Client: The target is single-stranded DNA-binding protein from Lewinellaceae: MNQLTLIGQVRKPMTYHCTEGGRDMLRFAVATGGTETASNSKAGTTYYPALTEHHCIAWGPAALDLHAHLGKGDRLMINGELHYRTHRNRKGDLQRFAEIYVRGYTYL

The starting nanobody, numbered sequentially along the chain, is: QVQLQESGGGLVQPGGSLRLSCAASGRTGKILSMSWFRQAPGKEREFVAVAVWVSDSTFYADSVQGRFTVSRDDAKNTVYLQMNSLKPEDTAVYYCAIAVLLGRNSGYRYWGQGTQVTVSA

Predicted complex (target, then binder):
């Protein structure tokens, strides 16, 4: 089983693509974290939880619906799958990038 | 609402050429892409080519790469498919499709009625 749930805020930009098979596709980011109150700033030592940005991909009707509905900062719940894409850089090193395949979503 | 009208289909000999046109009319909003699909009898609809408006890029199915060219006329909201070196295997009903944003909360794909292309020896 490969399932995850994210609840977070949408980031810009969102990018429409079309797959090689002619399917609509949307790439966008959802940020999680940063909802905790950082209390150490009052004591002169600053510690902030890092925001985590998640790269999400939606296809077909979901891609068009999300693209039409989502604005910057909108809250979204995503049910998806975690996948990794491999990219070879100019030095020939393999780089792995996490991508979340959207399987369901709810506007919040 | 968006309406699509395909034209340019017909009967052609193997090795021949045809040019298909698809015009979008009505309230198109922001066009994301216009594309060509085809369906032969007894087969599922398959992708042929796409012009992606927002990125100004094109993609082709492997079976038509190098023989077909998709182009566009932004002023007329029209996509074209130039089909060269046609083969009997290209015989199908060719459908135009459009992906649009019509406003907030309204992202859609619309399909044309199709135009017949027949390649026969």
């Amino acid at each position: 089983m490969n399932q995850l749930t994210l609840i977070g805020q949408v980031r810009k930009p969102m990018t429409y693509h079309c797959t090689e098979g002619g399917r609509d596709m949307l790439r966008f980011a959802v940020a999680t974290g940063g909802t905790e109150t950082a209390s150490n700033s009052k004591a002169g030592t600053t510690y902030y939880p890092a925001l985590t940005e998640h790269h999400c991909i939606a296809w077909g009707p979901a891609a068009l619906d999300l693209h039409a509905h989502l604005g910057k900062g909108d809250r979204l719940m995503i049910n998806g799958e975690l996948h990794y894409r491999t990219h070879r850089n100019r030095k020939g090193d393999l780089q792995r990038f996490a991508e979340i395949y959207v399987r369901g979503y709810t506007y919040l | 609402q968006v309406q699509l009208q395909e034209s340019g289909g017909g009967l052609v000999q193997p090795g021949g050429s045809l040019r298909l046109s698809c015009a979008a009319s009505g309230r198109t909003g922001k066009i994301l892409s216009m594309s060509w699909f085809r369906q032969a009898p007894g087969k599922e609809r398959e992708f042929v080519a796409v012009a992606v408006w927002v990125s100004d890029s094109t993609f082709y199915a492997d079976s038509v790469q190098g023989r077909f060219t998709v182009s566009r006329d932004d002023a007329k909201n029209t996509v074209y498919l130039q089909m060269n070196s046609l083969k009997p295997e290209d015989t199908a009903v060719y459908y135009c499709a459009i992906a649009v944003l019509l406003g907030r909360n309204s992202g859609y794909r619309y399909w044309g009625q199709g135009t017949q292309v027949t390649v026969s020896a």

Consultant: Every structure here, and every gain, loss or lack of change, is a computed estimate rather than a measurement.

Client: In the first trial, is the binder's S33→G variant expected to keep, gain or lose binding?

Consultant: Likely to lose a great deal. S33, in CDR1, hydrogen-bonds to and rests against Y16 on a target strand. Glycine has no side chain for either job, which may explain why no reliable binding pose emerges.

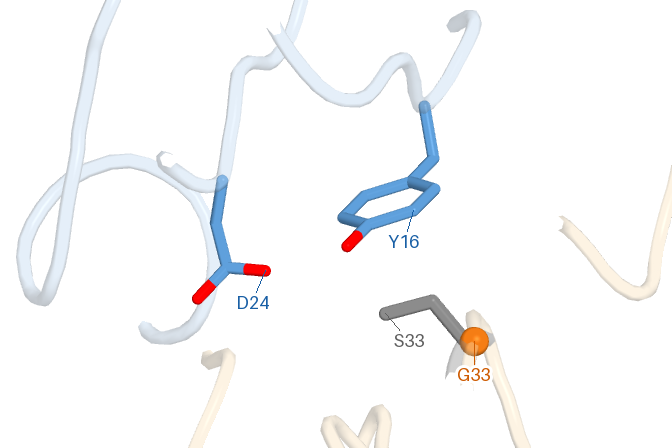
S33→G near target Y16 and D24, with the old side chain gray, the new orange and target residues blue. In every panel, a dashed line is a polar contact in that particular model; the discussion ignores those that don't recur across predictions.

Client: How would you categorise L101→P: affinity-enhancing, reducing or neutral?

Consultant: Strongly affinity-reducing, by prediction. L101, in CDR3, lies against the target's helical H67 and A68. With proline the docking becomes uncertain, perhaps because the ring lacks leucine's reach and constrains the loop's backbone.

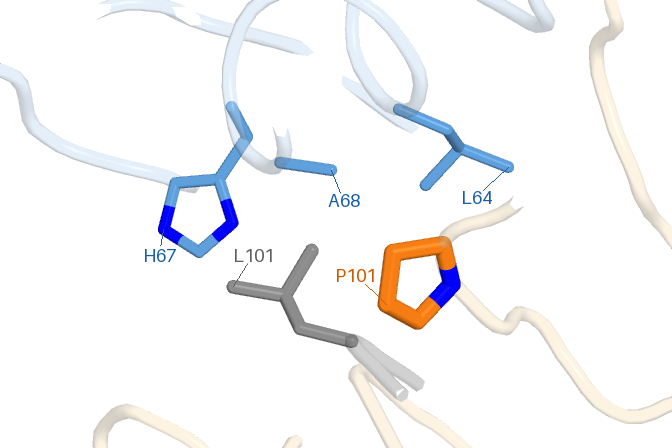
L101→P beside target L64, H67 and A68.

Client: What would you expect from G107→W?

Consultant: Expect much weaker binding. This CDR3 glycine just grazes the target's L64 and A68, and the variant finds no convincing placement. There is probably too little room beside the helix for tryptophan.

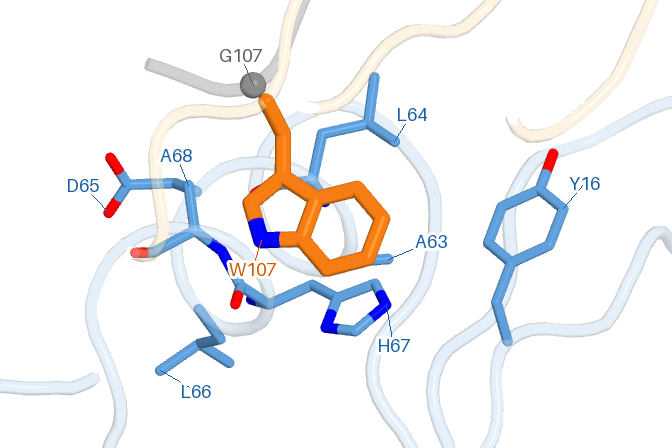
G107→W with target Y16 and the stretch from A63 to A68.

Client: Is binding gained or reduced with S33→D?

Consultant: Sharply reduced, in the prediction, with no dependable pose. Aspartate replaces the hydroxyl that bonds to target Y16 with a negative charge, plausibly unwelcome near the target's D24. Together with the glycine result, this suggests a need for a small, neutral hydrogen-bonding group.

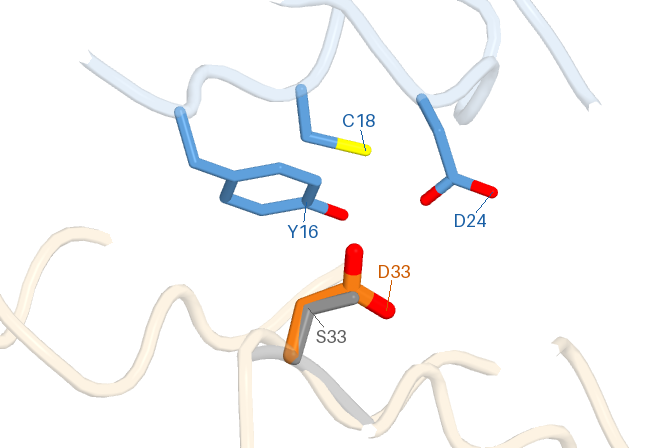
S33→D near target Y16, C18 and D24.

Client: Would you classify V54→G + L101→P + Y108→F as enhancing, neutral or detrimental?

Consultant: Predicted to be highly detrimental. In the starting design, V54 in CDR2 leans on target Y16, L101 meets the helix, and Y108 in CDR3 brushes target L64. The variant has no trustworthy pose. The proline is damaging enough alone, so this says little about the other swaps.

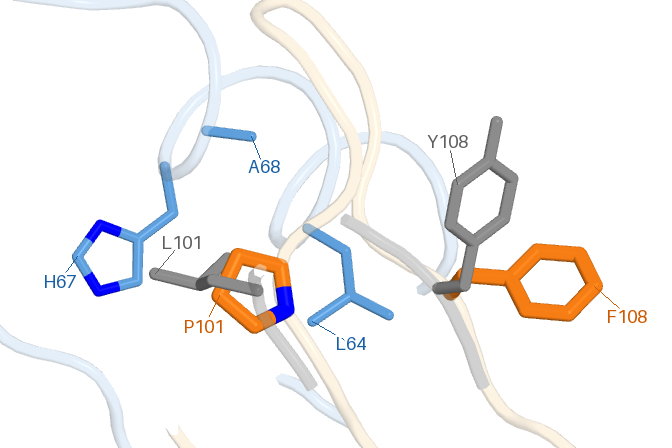
The L101→P and Y108→F swaps beside target L64, H67 and A68.

Client: Should V54→S keep, gain or lose binding?

Consultant: Likely to gain. Valine sits against target Y16, whereas serine only skims it, so the contacts don't explain the improvement. A small polar side chain may simply suit this edge of the interface. This variant replaces the start as the running best.

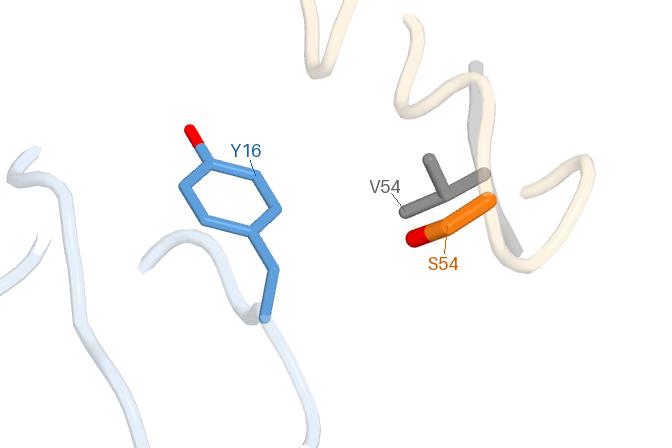
V54→S next to target Y16.

Client: Which category does G107→E fall into?

Consultant: Affinity-reducing, and the computed loss is large. Glycine's light touch on target L64 and A68 gives way to an unresolved complex. Since glutamate and tryptophan both fare badly, I suspect tight space, or a backbone shape that needs glycine.

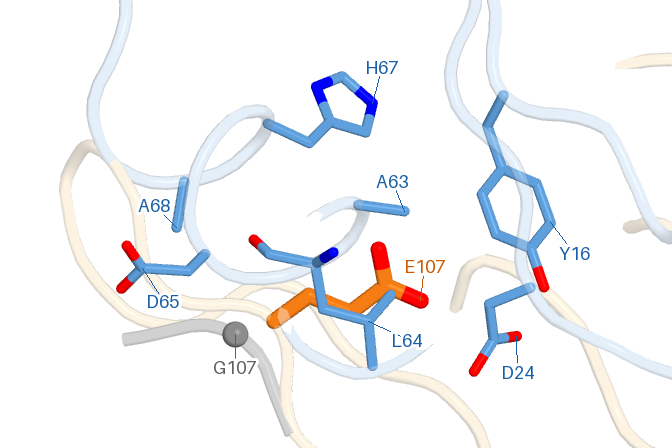
G107→E among target residues including D24, L64, D65 and A68.

Client: What would you expect if R109→I were applied?

Consultant: Far weaker binding, most likely. R109, in CDR3, forms a salt bridge with D24 on a target strand. Isoleucine is shorter and uncharged, so it cannot keep that pairing, and no credible pose remains.

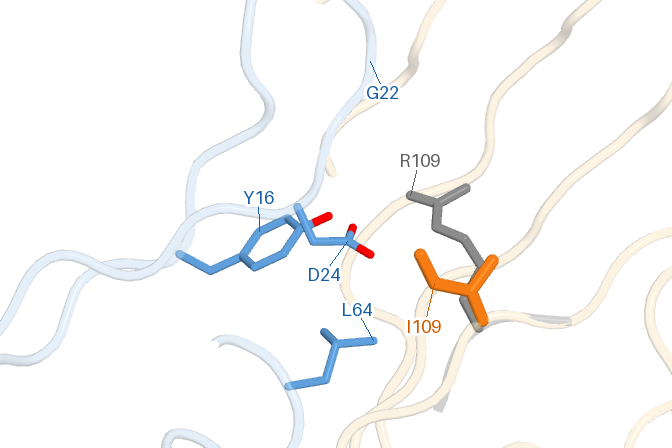
R109→I near target Y16, G22, D24 and L64.

Client: Is binding gained or reduced with S33→T + Y108→D + R109→Q?

Consultant: Greatly reduced, as modelled, and the binder docks differently. T33 leaves target Y16 and merely brushes target T5, M77 and N79. D108 has no lasting contact, where tyrosine grazed target L64. Q109 hydrogen-bonds to target T106 in place of the bridge to D24. Losing two polar anchors could explain the move, but the swaps cannot be judged separately.

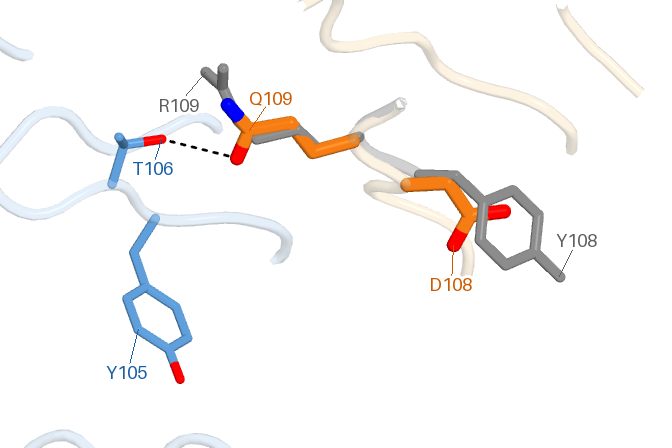
The R109→Q and Y108→D swaps, with target Y105 and T106.

Client: How would you classify S54→Y?

Consultant: Severely detrimental, by prediction. Serine's faint contact with target Y16 gives way to no settled pose at all. With serine ahead of both valine and tyrosine, this position seems to prefer little bulk.

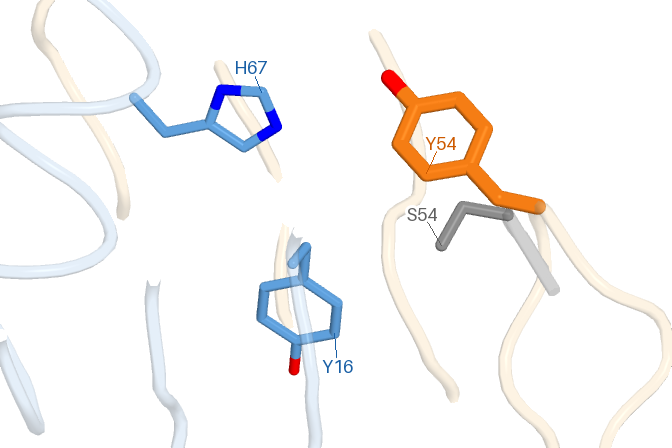
S54→Y near target Y16 and H67.

Client: Is N105→Y + Y108→W + R109→V expected to keep, gain or lose binding?

Consultant: Likely to lose binding. N105, in CDR3, makes a backbone-to-backbone hydrogen bond with target A68 and rests on target H69. The variant shifts to another pose, where the new tyrosine meets target W59, E81, Y101 and R103, hydrogen-bonding to E81. W108 loses the touch on target L64, and V109 trades the salt bridge for glancing contact with target Y105 and T106. The new contacts apparently don't repay what the three swaps give up.

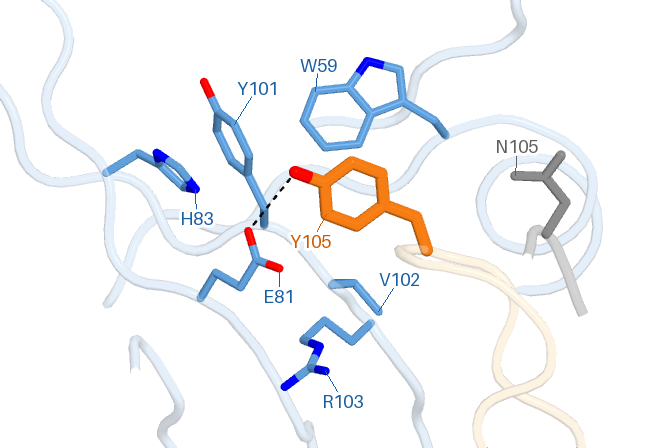
N105→Y among target residues including W59, E81, Y101 and R103.

Client: How would you categorise N105→G?

Consultant: Affinity-enhancing, according to the model. The contact with target H69 disappears, but the bond to target A68 survives because it needs only backbone atoms. Glycine may let the loop make that bond with less strain. It joins S54 in the running best.

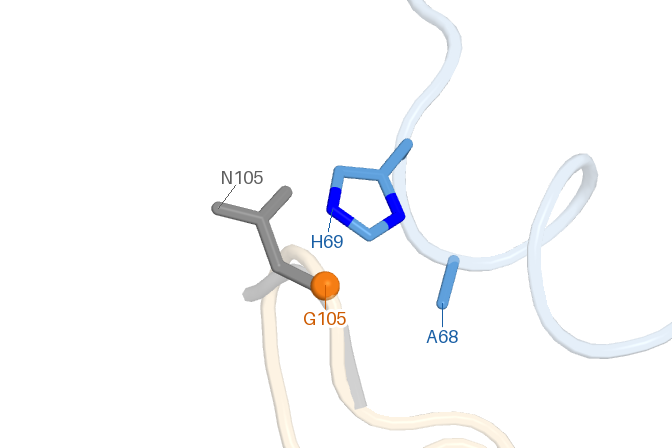
N105→G beside target A68 and H69.

Client: What would you expect from R109→E?

Consultant: Expect a steep drop in binding. A negative charge replaces the positive partner of target D24, and the binder has no well-defined placement. Repulsion may contribute, but isoleucine also fares badly, so losing the salt bridge could be enough.

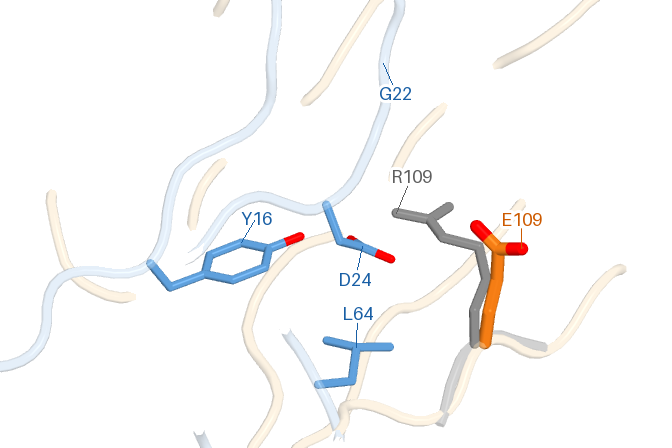
R109→E near target Y16, G22, D24 and L64.

Client: Is binding gained or reduced with S55→T + A99→S + S106→L?

Consultant: Gained, the prediction says. In CDR3, S99 keeps alanine's packing against target L64 and adds a hydrogen bond to target D24, while R109 picks up one to the backbone of target G22. Position 55, in CDR2, still makes no steady contact, and L106 grazes target A68 as serine did. The richer polar network is a plausible cause, though no swap is isolated. All three enter the running best.

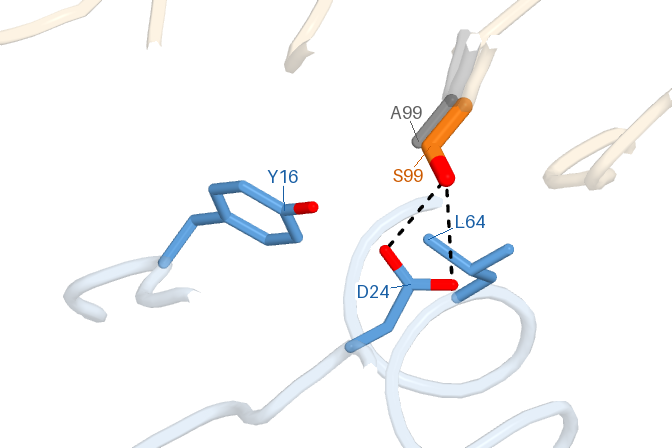
A99→S with target Y16, D24 and L64.

Client: Would you classify K30→R + V50→T + F59→I as enhancing, neutral or detrimental?

Consultant: About neutral, as computed. R30, in CDR1, brushes target H67, where lysine had no steady contact. In CDR2, T50 keeps valine's contact with target C18, and I59 gains one that phenylalanine lacked, but V52 loses its own. Packing seems to be redistributed without net benefit, and these swaps are not kept.

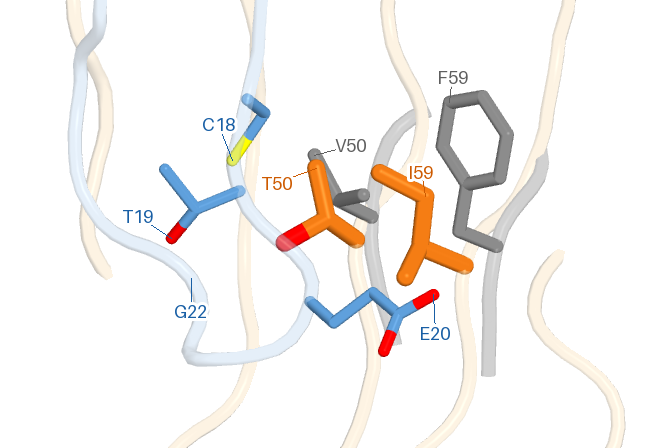
The V50→T and F59→I swaps near target C18, T19, E20 and G22.

Client: Should D56→G keep, gain or lose binding?

Consultant: Likely to keep it about the same. Neither residue at this CDR2 position makes sustained contact with the target, which fits the lack of effect. The running best stands.

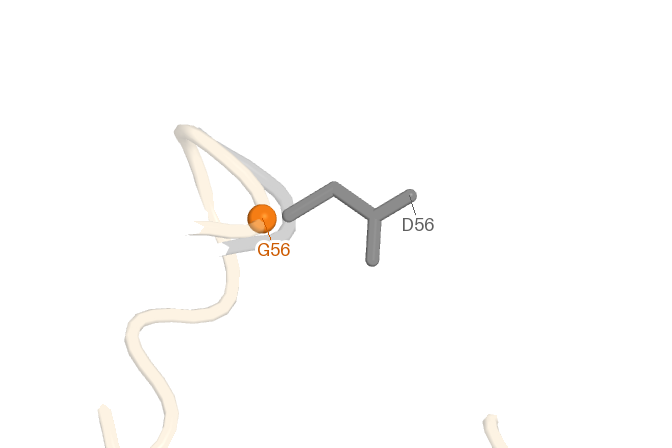
D56→G, with no target residue close enough to be drawn.

Client: Which design is best overall?

Consultant: The one carrying V54→S + S55→T + A99→S + N105→G + S106→L. It is predicted to bind far better than the start, with a confidently modelled interface: QVQLQESGGGLVQPGGSLRLSCAASGRTGKILSMSWFRQAPGKEREFVAVAVWSTDSTFYADSVQGRFTVSRDDAKNTVYLQMNSLKPEDTAVYYCAISVLLGRGLGYRYWGQGTQVTVSA

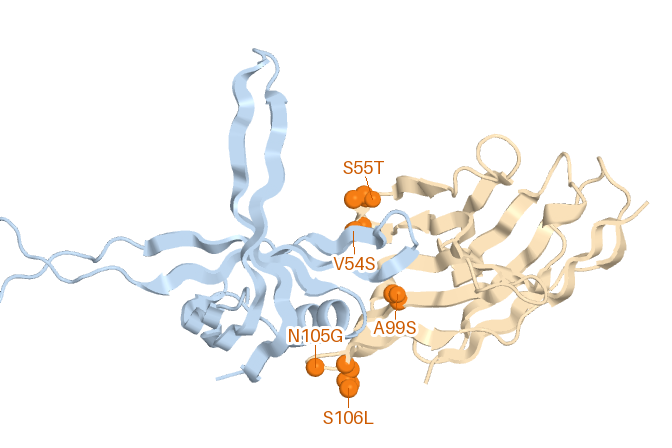
The final complex, with the target pale blue, the binder pale orange and the changed side chains as orange spheres.

Client: So what does this target want from a binder?

Consultant: The predictions favor a binder that spans the target's strands and neighbouring helix. On the strands, target Y16 takes a hydrogen bond from the binder's small, neutral S33 and nonpolar packing from L32 and V52. The binder's V50 and V52 cover target C18, and its aromatic framework residues F37 and F47 together cover target E20 to G22. Target D24 is best served by the long, positive R109, with S99's hydroxyl alongside, though that serine's own contribution is unproven.

On the helix, the predictions favor leucines at binder positions 32 and 101 against target H67, with L101 also on A68. They favor glycine at 105, bonding to A68 through its backbone, and glycine at 107. At the edge, binder position 54 does best as a small polar serine.

Avoid glycine or aspartate at binder position 33, tyrosine at 54, proline at 101, large side chains at 107, and giving up the positive charge at 109. Fewer contacts need not mean a poorer design, since the swaps to serine at 54 and glycine at 105 each shed packing and still improve predicted binding.